The target is a thiamine-binding protein domain-containing protein, possibly just one domain of it: MPSFRATIQITGLRPGHAPEEVMDMAVAAVGASHVVEANQLDIVAGIPRITVRFMVVASEYDAENQFARNAAVSMAHGVNMVATTGALRTFRRSAGKWLTV

The starting binder is a nanobody (VHH) of 122 residues: QVQLAESGGGLVQAGGSLRLSCAASGRTFSLLQMGWFRQAPGKERDFVAGILWASGTTYYADSVKGRFTITRDNYKNTLYLQMDSLKPEDTAVYYCKGLEVDRSTGRHRFVWGQGTLVTVSS

Residues are numbered sequentially along each chain, not by an antibody scheme. The site on the target includes a helical stretch from Glu20 to Ser33, the loop of His34, Val35 and Val36, and the strand residues Glu37 and Asn39. Met1, Met55, Val56 and Val57 complete it.

The binder's CDR3 meets the helix, with Leu99 against target Val27 and His108 against target Met23, Asp24 and Val27. In CDR1, Leu32 rests on target Gly31 and Ala32, while Gln33 hydrogen-bonds to the target backbone. Leu52 and Tyr59 of CDR2 join framework Phe47 around target Val35.

Everything here is computed rather than measured, with effects on binding inferred from models of the complex and how their interfaces rate. Each variant is made from, and compared with, the best design so far, called the baseline.

What happens when L99W puts a larger, aromatic side chain in CDR3?

Result: The variant ranks far lower. Binder Leu99 sits against target Val27, but with tryptophan the complex has no reliable predicted arrangement. The indole may be too bulky for the space beside the helix.

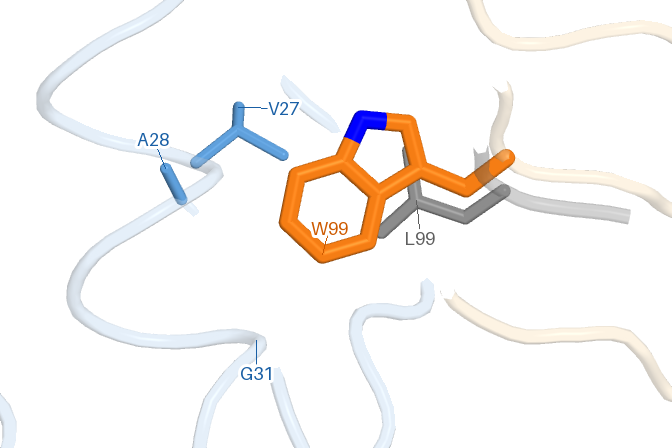
L99W near target Val27, Ala28 and Gly31, with the old side chain in gray, the new one in orange and target residues in blue. These views use one predicted model apiece and draw its polar contacts as dashes; only those that persist from model to model count as bonds in the text.

How does a small, polar residue fare at the same position, with L99S?

Result: The modelled interface deteriorates, and the binder's placement becomes uncertain. Serine probably cannot replace the nonpolar surface that leucine offers target Val27, so Leu99 stays.

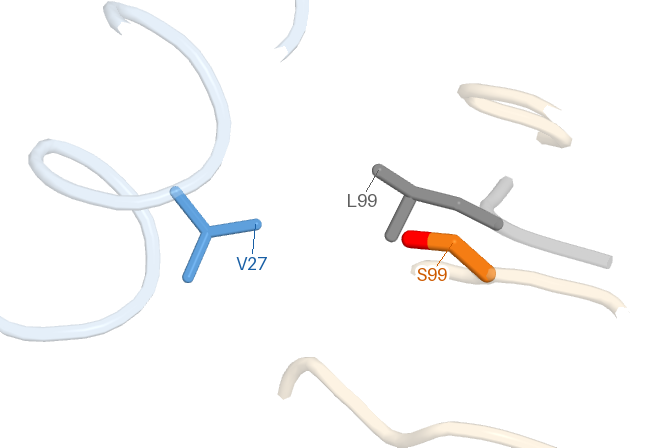
L99S beside target Val27.

What follows from placing two phenylalanines in CDR3, with G106F+H108F?

Result: This pair ranks far worse. In the baseline, Gly106 only grazes target Asp24 and Met25, while His108 lies along the helix and hydrogen-bonds to Asp24. The variant yields no dependable model. Phenylalanine cannot make histidine's side-chain hydrogen bond, a plausible cost, although neither edit is tested alone.

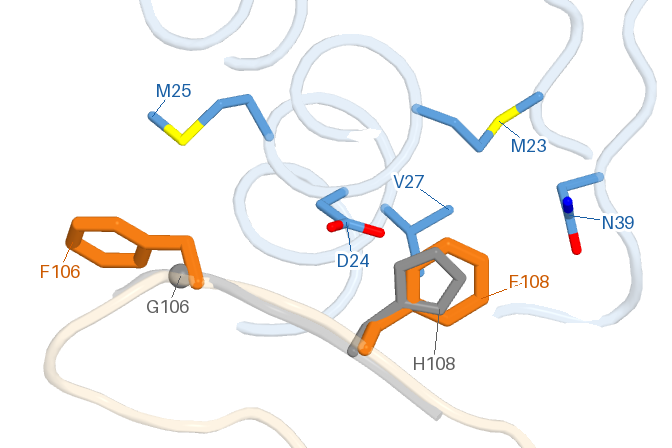
G106F+H108F with target Met23, Asp24, Met25, Val27 and Asn39.

What if the only edit is G106L, giving that CDR3 position an aliphatic side chain?

Result: The variant ranks higher and becomes the baseline. Like glycine, leucine makes only glancing contact with target Asp24 and Met25, so the contacts do not explain the gain. Added nonpolar surface near the methionine or a less flexible loop might contribute.

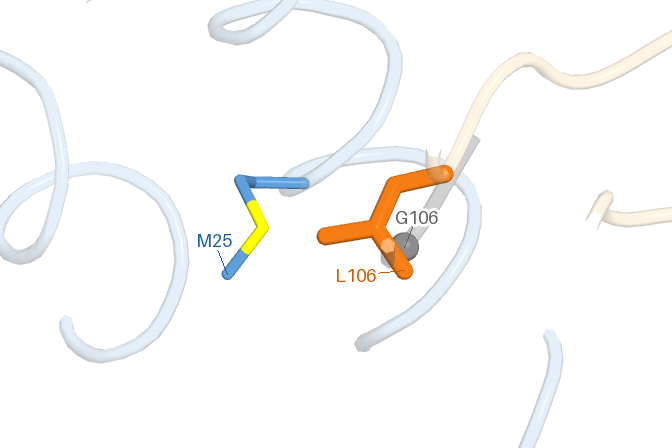
G106L beside target Met25.

How does L99V, which shortens the side chain but keeps it hydrophobic, compare?

Result: It is expected to reduce affinity. In this baseline Leu99 reaches target Val27 and Val36, whereas valine scarcely meets Val27. Binder Lys97 gains a hydrogen bond to the backbone of target Val36, but that apparently does not make up for the lost packing.

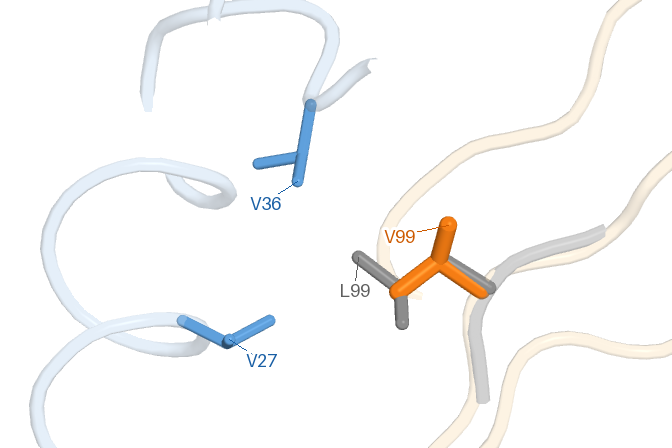
L99V with target Val27 and Val36.

What about L99N, an amide of roughly leucine's size?

Result: The modelled interface deteriorates sharply. Leucine's contacts with target Val27 and Val36 give way to a complex that cannot be predicted with confidence. Similar size seems insufficient, perhaps because valine side chains offer an amide no hydrogen-bonding partner.

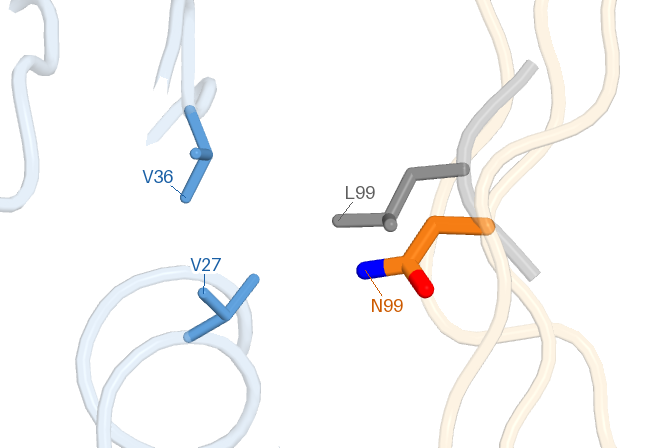
L99N with target Val27 and Val36.

And where does L99K, with its long chain and positive charge, stand?

Result: It ranks far below the baseline, and no trustworthy binding geometry emerges. Lysine has the length to reach target Val27 and Val36, but stripping water from its charge beside them is likely to be costly. Leucine is kept.

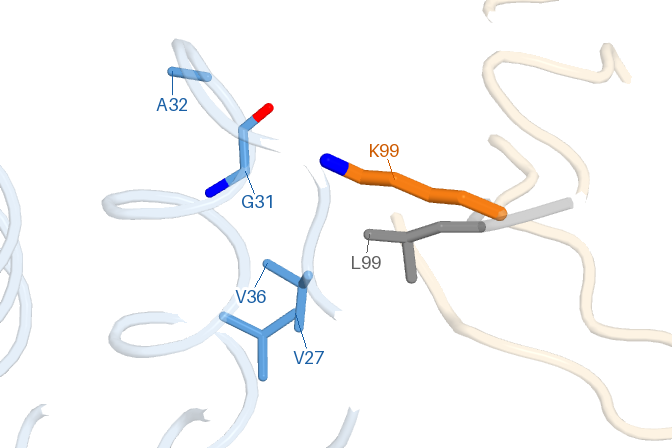
L99K with target Val27, Gly31, Ala32 and Val36.

What does V101Y+F110N do, adding one aromatic ring to CDR3 and removing another?

Result: The pair is expected to reduce affinity greatly. Binder Val101 normally rests on target Ala28, and Phe110 on target Val36; after the edits, the binder's position is unresolved. Tyrosine may crowd the helix and asparagine may forfeit hydrophobic contact, but their effects cannot be separated.

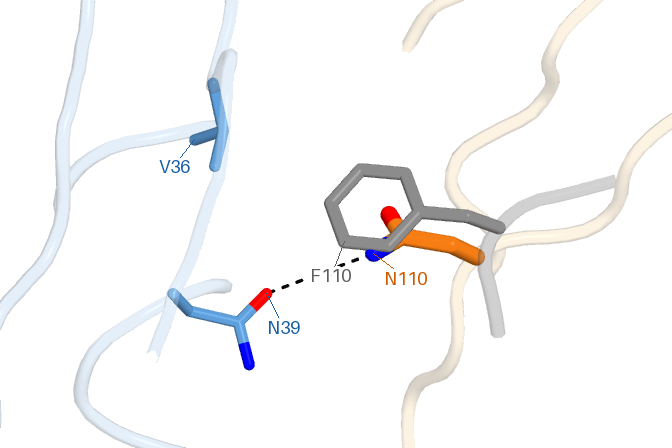
The F110N edit with target Val36 and Asn39.

How does the design respond to Y59N+K97D, in CDR2 and CDR3?

Result: It ranks far worse. Binder Tyr59 spans target Met1, Val35, Met55, Val56 and Val57 and hydrogen-bonds to the backbone of Ser33, while binder Lys97 bonds to the backbone of target Glu37. The variant cannot be placed reliably. Losing the broad ring, replacing a long positive side chain with a short negative one, or both could be responsible.

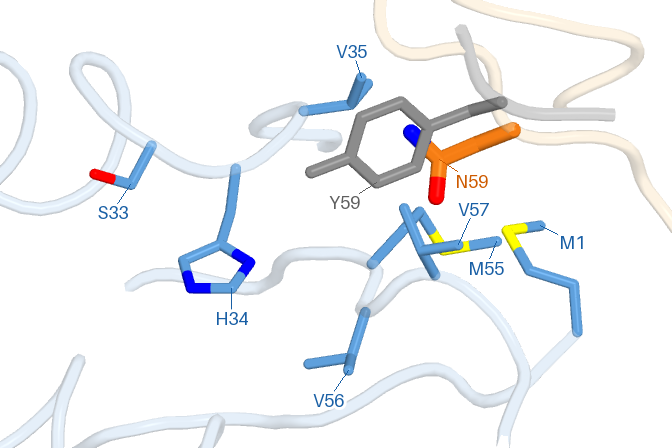
The Y59N edit with target Met1, Ser33, His34, Val35, Met55, Val56 and Val57.

What comes of L32P+R107T, in CDR1 and CDR3?

Result: The modelled interface deteriorates severely. The baseline has Leu32 against target Gly31 and Ala32, and Arg107 in a salt bridge with target Asp24. The new contacts are too uncertain to describe. Proline might distort CDR1 and threonine cannot form the charge pair, so either edit could matter.

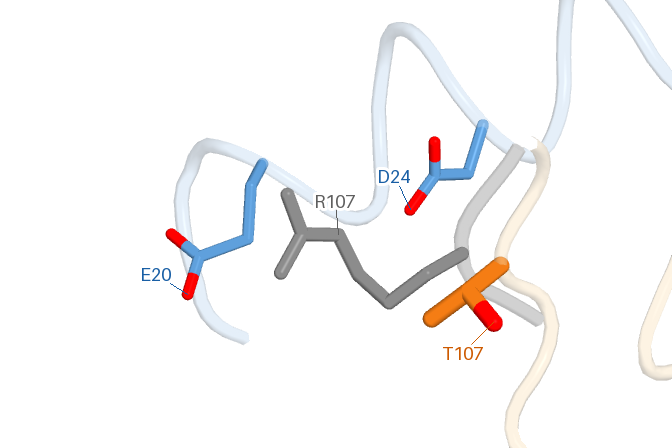
The R107T edit with target Glu20 and Asp24.

What if L106D brings a negative charge into CDR3?

Result: The variant ranks lower, and Leu106 stays. Leucine brushes target Asp24 and Met25, while aspartate keeps only a faint contact with Met25. Repulsion from Asp24 is a reasonable guess, though such light contacts settle little.

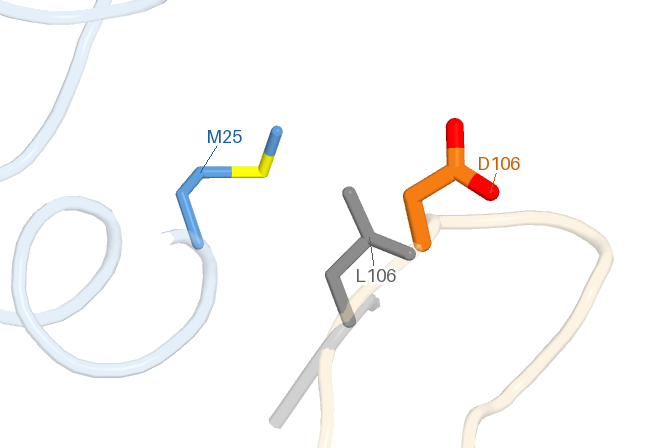
L106D beside target Met25.

What is the effect of L52I, which moves a side-chain branch in CDR2?

Result: The modelled interface improves, and Ile52 joins Leu106 in the baseline. Both isomers lie against target Ser33, His34 and Val35, so any local advantage is presumably a subtle matter of shape. Elsewhere, binder His108 gains packing against target Asp24, which may also help.

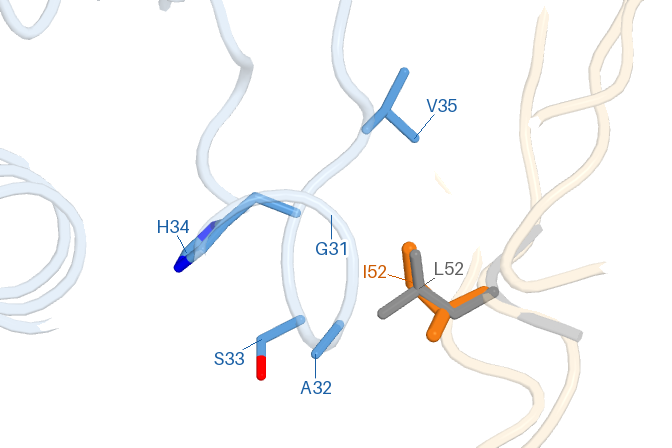
L52I with target Gly31, Ala32, Ser33, His34 and Val35.

How does Q33I+Y59Q fare, removing a glutamine from CDR1 and adding one to CDR2?

Result: It ranks far lower, with no convincing model of the complex. In the baseline, binder Gln33 touches target Val35 and hydrogen-bonds to the backbone of target Gly31, His34 and Val36. Isoleucine's side chain cannot make those bonds, and glutamine at binder position 59 lacks tyrosine's broad face. Either loss could account for the drop.

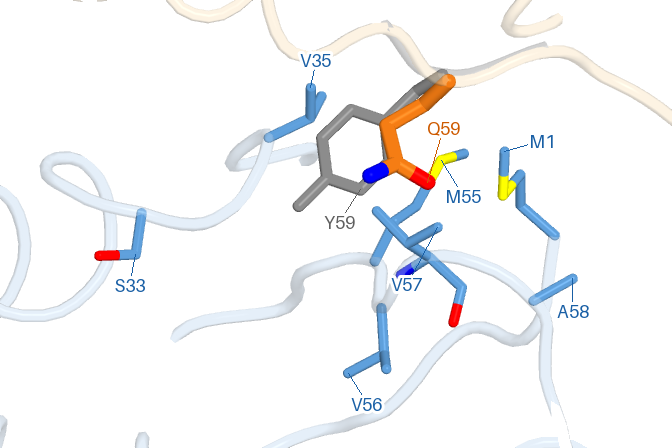
The Y59Q edit, with the variant overlaid on the earlier design's pose, near target Met1, Ser33, Val35 and Met55 through Ala58.

What happens with T58K+L106F, a lysine in CDR2 and an aromatic ring in CDR3?

Result: The pair is expected to enhance affinity, and both edits enter the baseline. Lys58, like threonine, only skims target Met1 and Val57. Leu106 by now lies against target Met25, and Phe106 keeps that contact. Aromatic rings often pair well with methionine, but the partners are unchanged and neither edit can be credited alone.

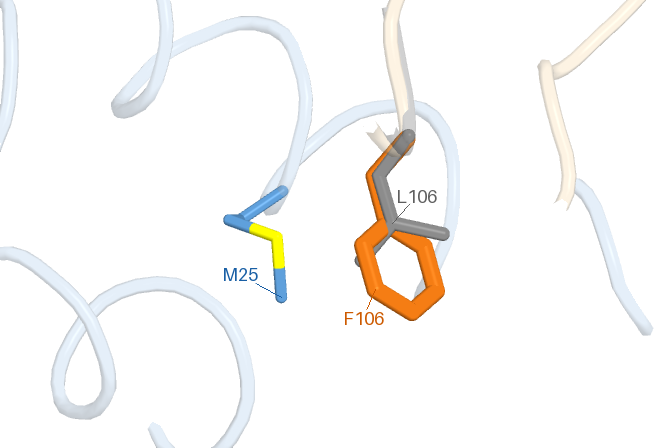
The L106F edit beside target Met25.

What about T57D+R107Y, which alters the charge of both CDR2 and CDR3?

Result: This variant ranks much worse. Binder position 57 loses its slight contact with target Val57, and Arg107's salt bridge to target Asp24 becomes a marginal touch from tyrosine. Binder Leu99 regains contact with target Val36, evidently without compensating. The lost charge pair is a likely cause, but the new aspartate may share the blame.

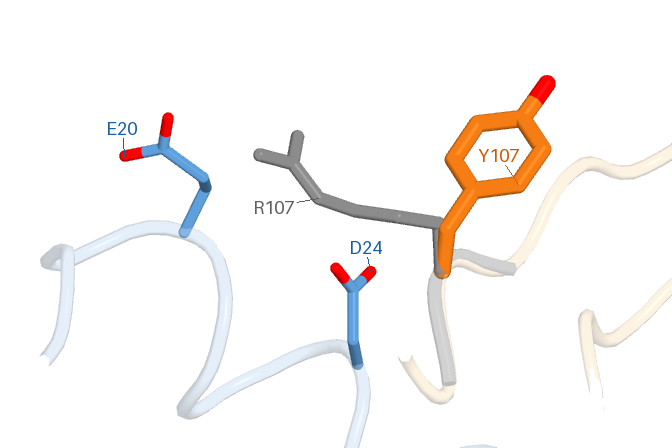
The R107Y edit with target Glu20 and Asp24.

How does F110M, trading a CDR3 ring for a flexible chain, affect the design?

Result: The modelled interface deteriorates markedly. Phe110 rests on target Val36, whereas methionine merely brushes target Asn39. Binder Leu32 also loses target Gly31 and Ala32, and binder Val101 loses target Ala28, which His108 now contacts. These wider changes suggest that the ring helps seat both CDR1 and CDR3.

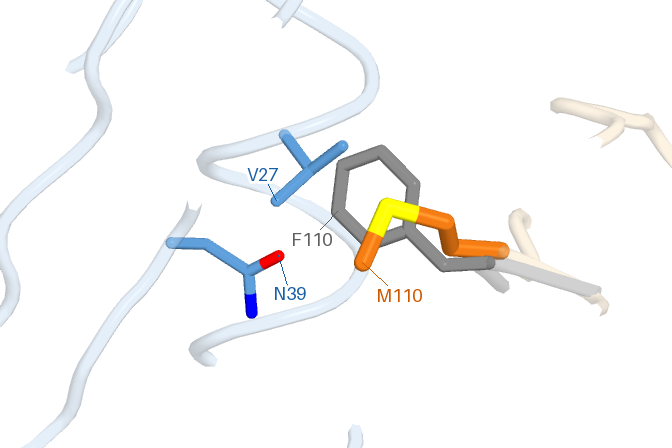
F110M with target Val27 and Asn39, the old binder overlaid on the new pose.

What does Y59R do, replacing the CDR2 tyrosine with a long, positive side chain?

Result: A large reduction in affinity is expected. Arginine still meets target Met1, Val35 and Val57, but loses Met55 and Val56, along with tyrosine's hydrogen bonds to His34 and the Ser33 backbone. Binder Ile52 also loses target Val35, although Phe47 picks up target Met1. Tyrosine's combination of a flat ring and a hydroxyl appears to suit this largely nonpolar patch.

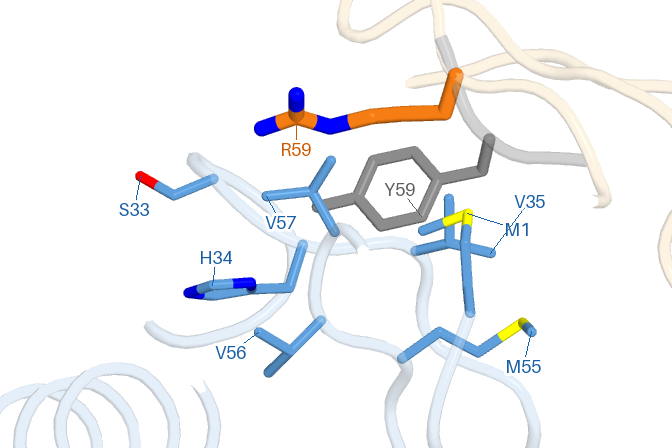
Y59R with target Met1, Ser33, His34, Val35, Met55, Val56 and Val57.

What happens when F29S swaps a CDR1 ring for a small, polar side chain?

Result: The variant ranks about the same, and the baseline keeps Phe29. Neither residue makes a consistent contact with the target, which probably explains the indifference.

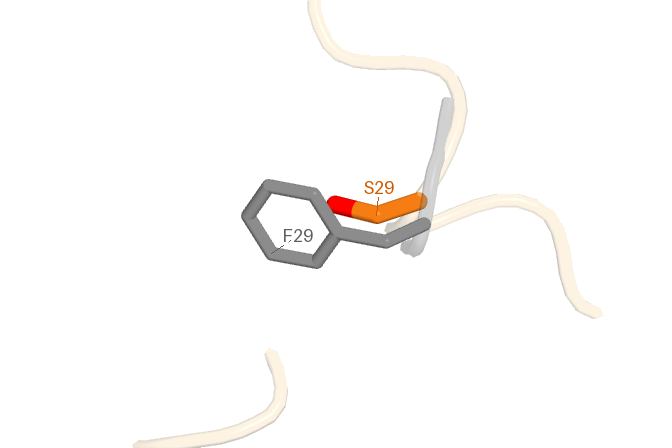
F29S, with no target residue close enough to be drawn.

How does V101L, one extra carbon in CDR3, compare?

Result: It ranks far lower, so Val101 stays. Both valine and leucine sit against target Ala28, and the contacts leave the size of the drop unexplained. One possibility is that the loop lies too close to the helix to hold a longer side chain comfortably.

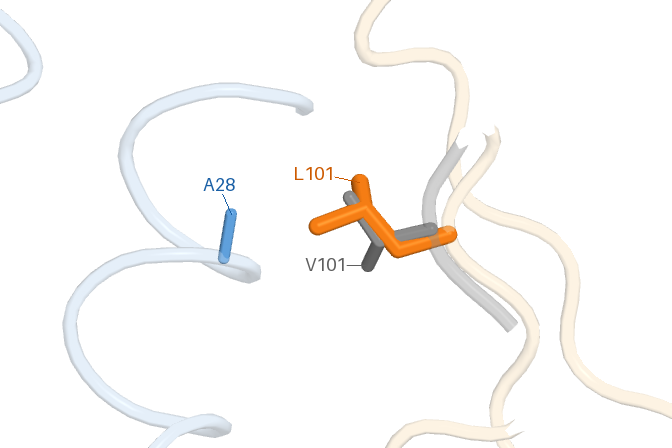
V101L beside target Ala28.

The best design overall carries L52I+T58K+G106F. It ranks far better than the start, and its interface is predicted with confidence.

Its sequence is: QVQLAESGGGLVQAGGSLRLSCAASGRTFSLLQMGWFRQAPGKERDFVAGIIWASGTKYYADSVKGRFTITRDNYKNTLYLQMDSLKPEDTAVYYCKGLEVDRSTFRHRFVWGQGTLVTVSS

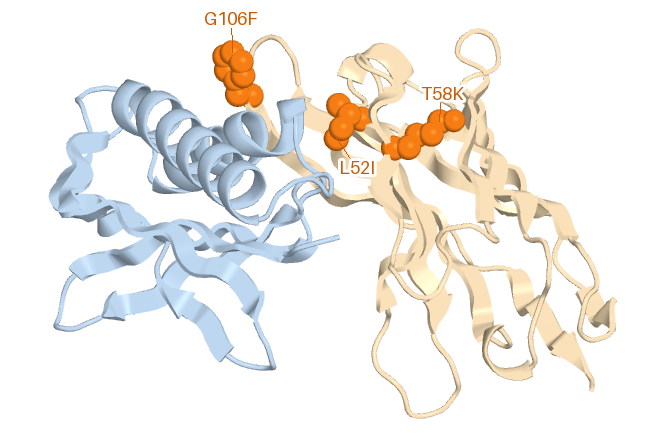
The whole final complex, with the target in pale blue, the binder in pale orange and the side chains changed by L52I+T58K+G106F as orange spheres.

What, then, does this target want from a binder? Along its helix and the adjoining loop, the predictions favor closely fitted hydrophobic side chains: binder Leu99 on target Val27, Val101 on Ala28 and Phe110 on Val36. Hydrophobicity alone is not enough, since even conservative replacements at these positions rank lower. Around target Val35, they favor binder Tyr59, with its broad packing and hydrogen bonds, and isoleucine over leucine at position 52. Near target Met25, they favor a large nonpolar residue at binder position 106, though phenylalanine's gain appears only together with Lys58.

The best model also keeps binder Gln33 bonded to the target backbone, Leu32 on the end of the helix, and Arg107 and His108 engaged with target Asp24. These look worth preserving, although the evidence comes from paired edits. Framework Phe47 and Asp62 contact the target too, but are untested.

The predictions argue against larger, smaller or polar replacements for binder Leu99, a longer side chain at 101, an acid at 106, and removal of the rings at 59 and 110. They favor keeping these central contacts while refining shape and nonpolar contact around them.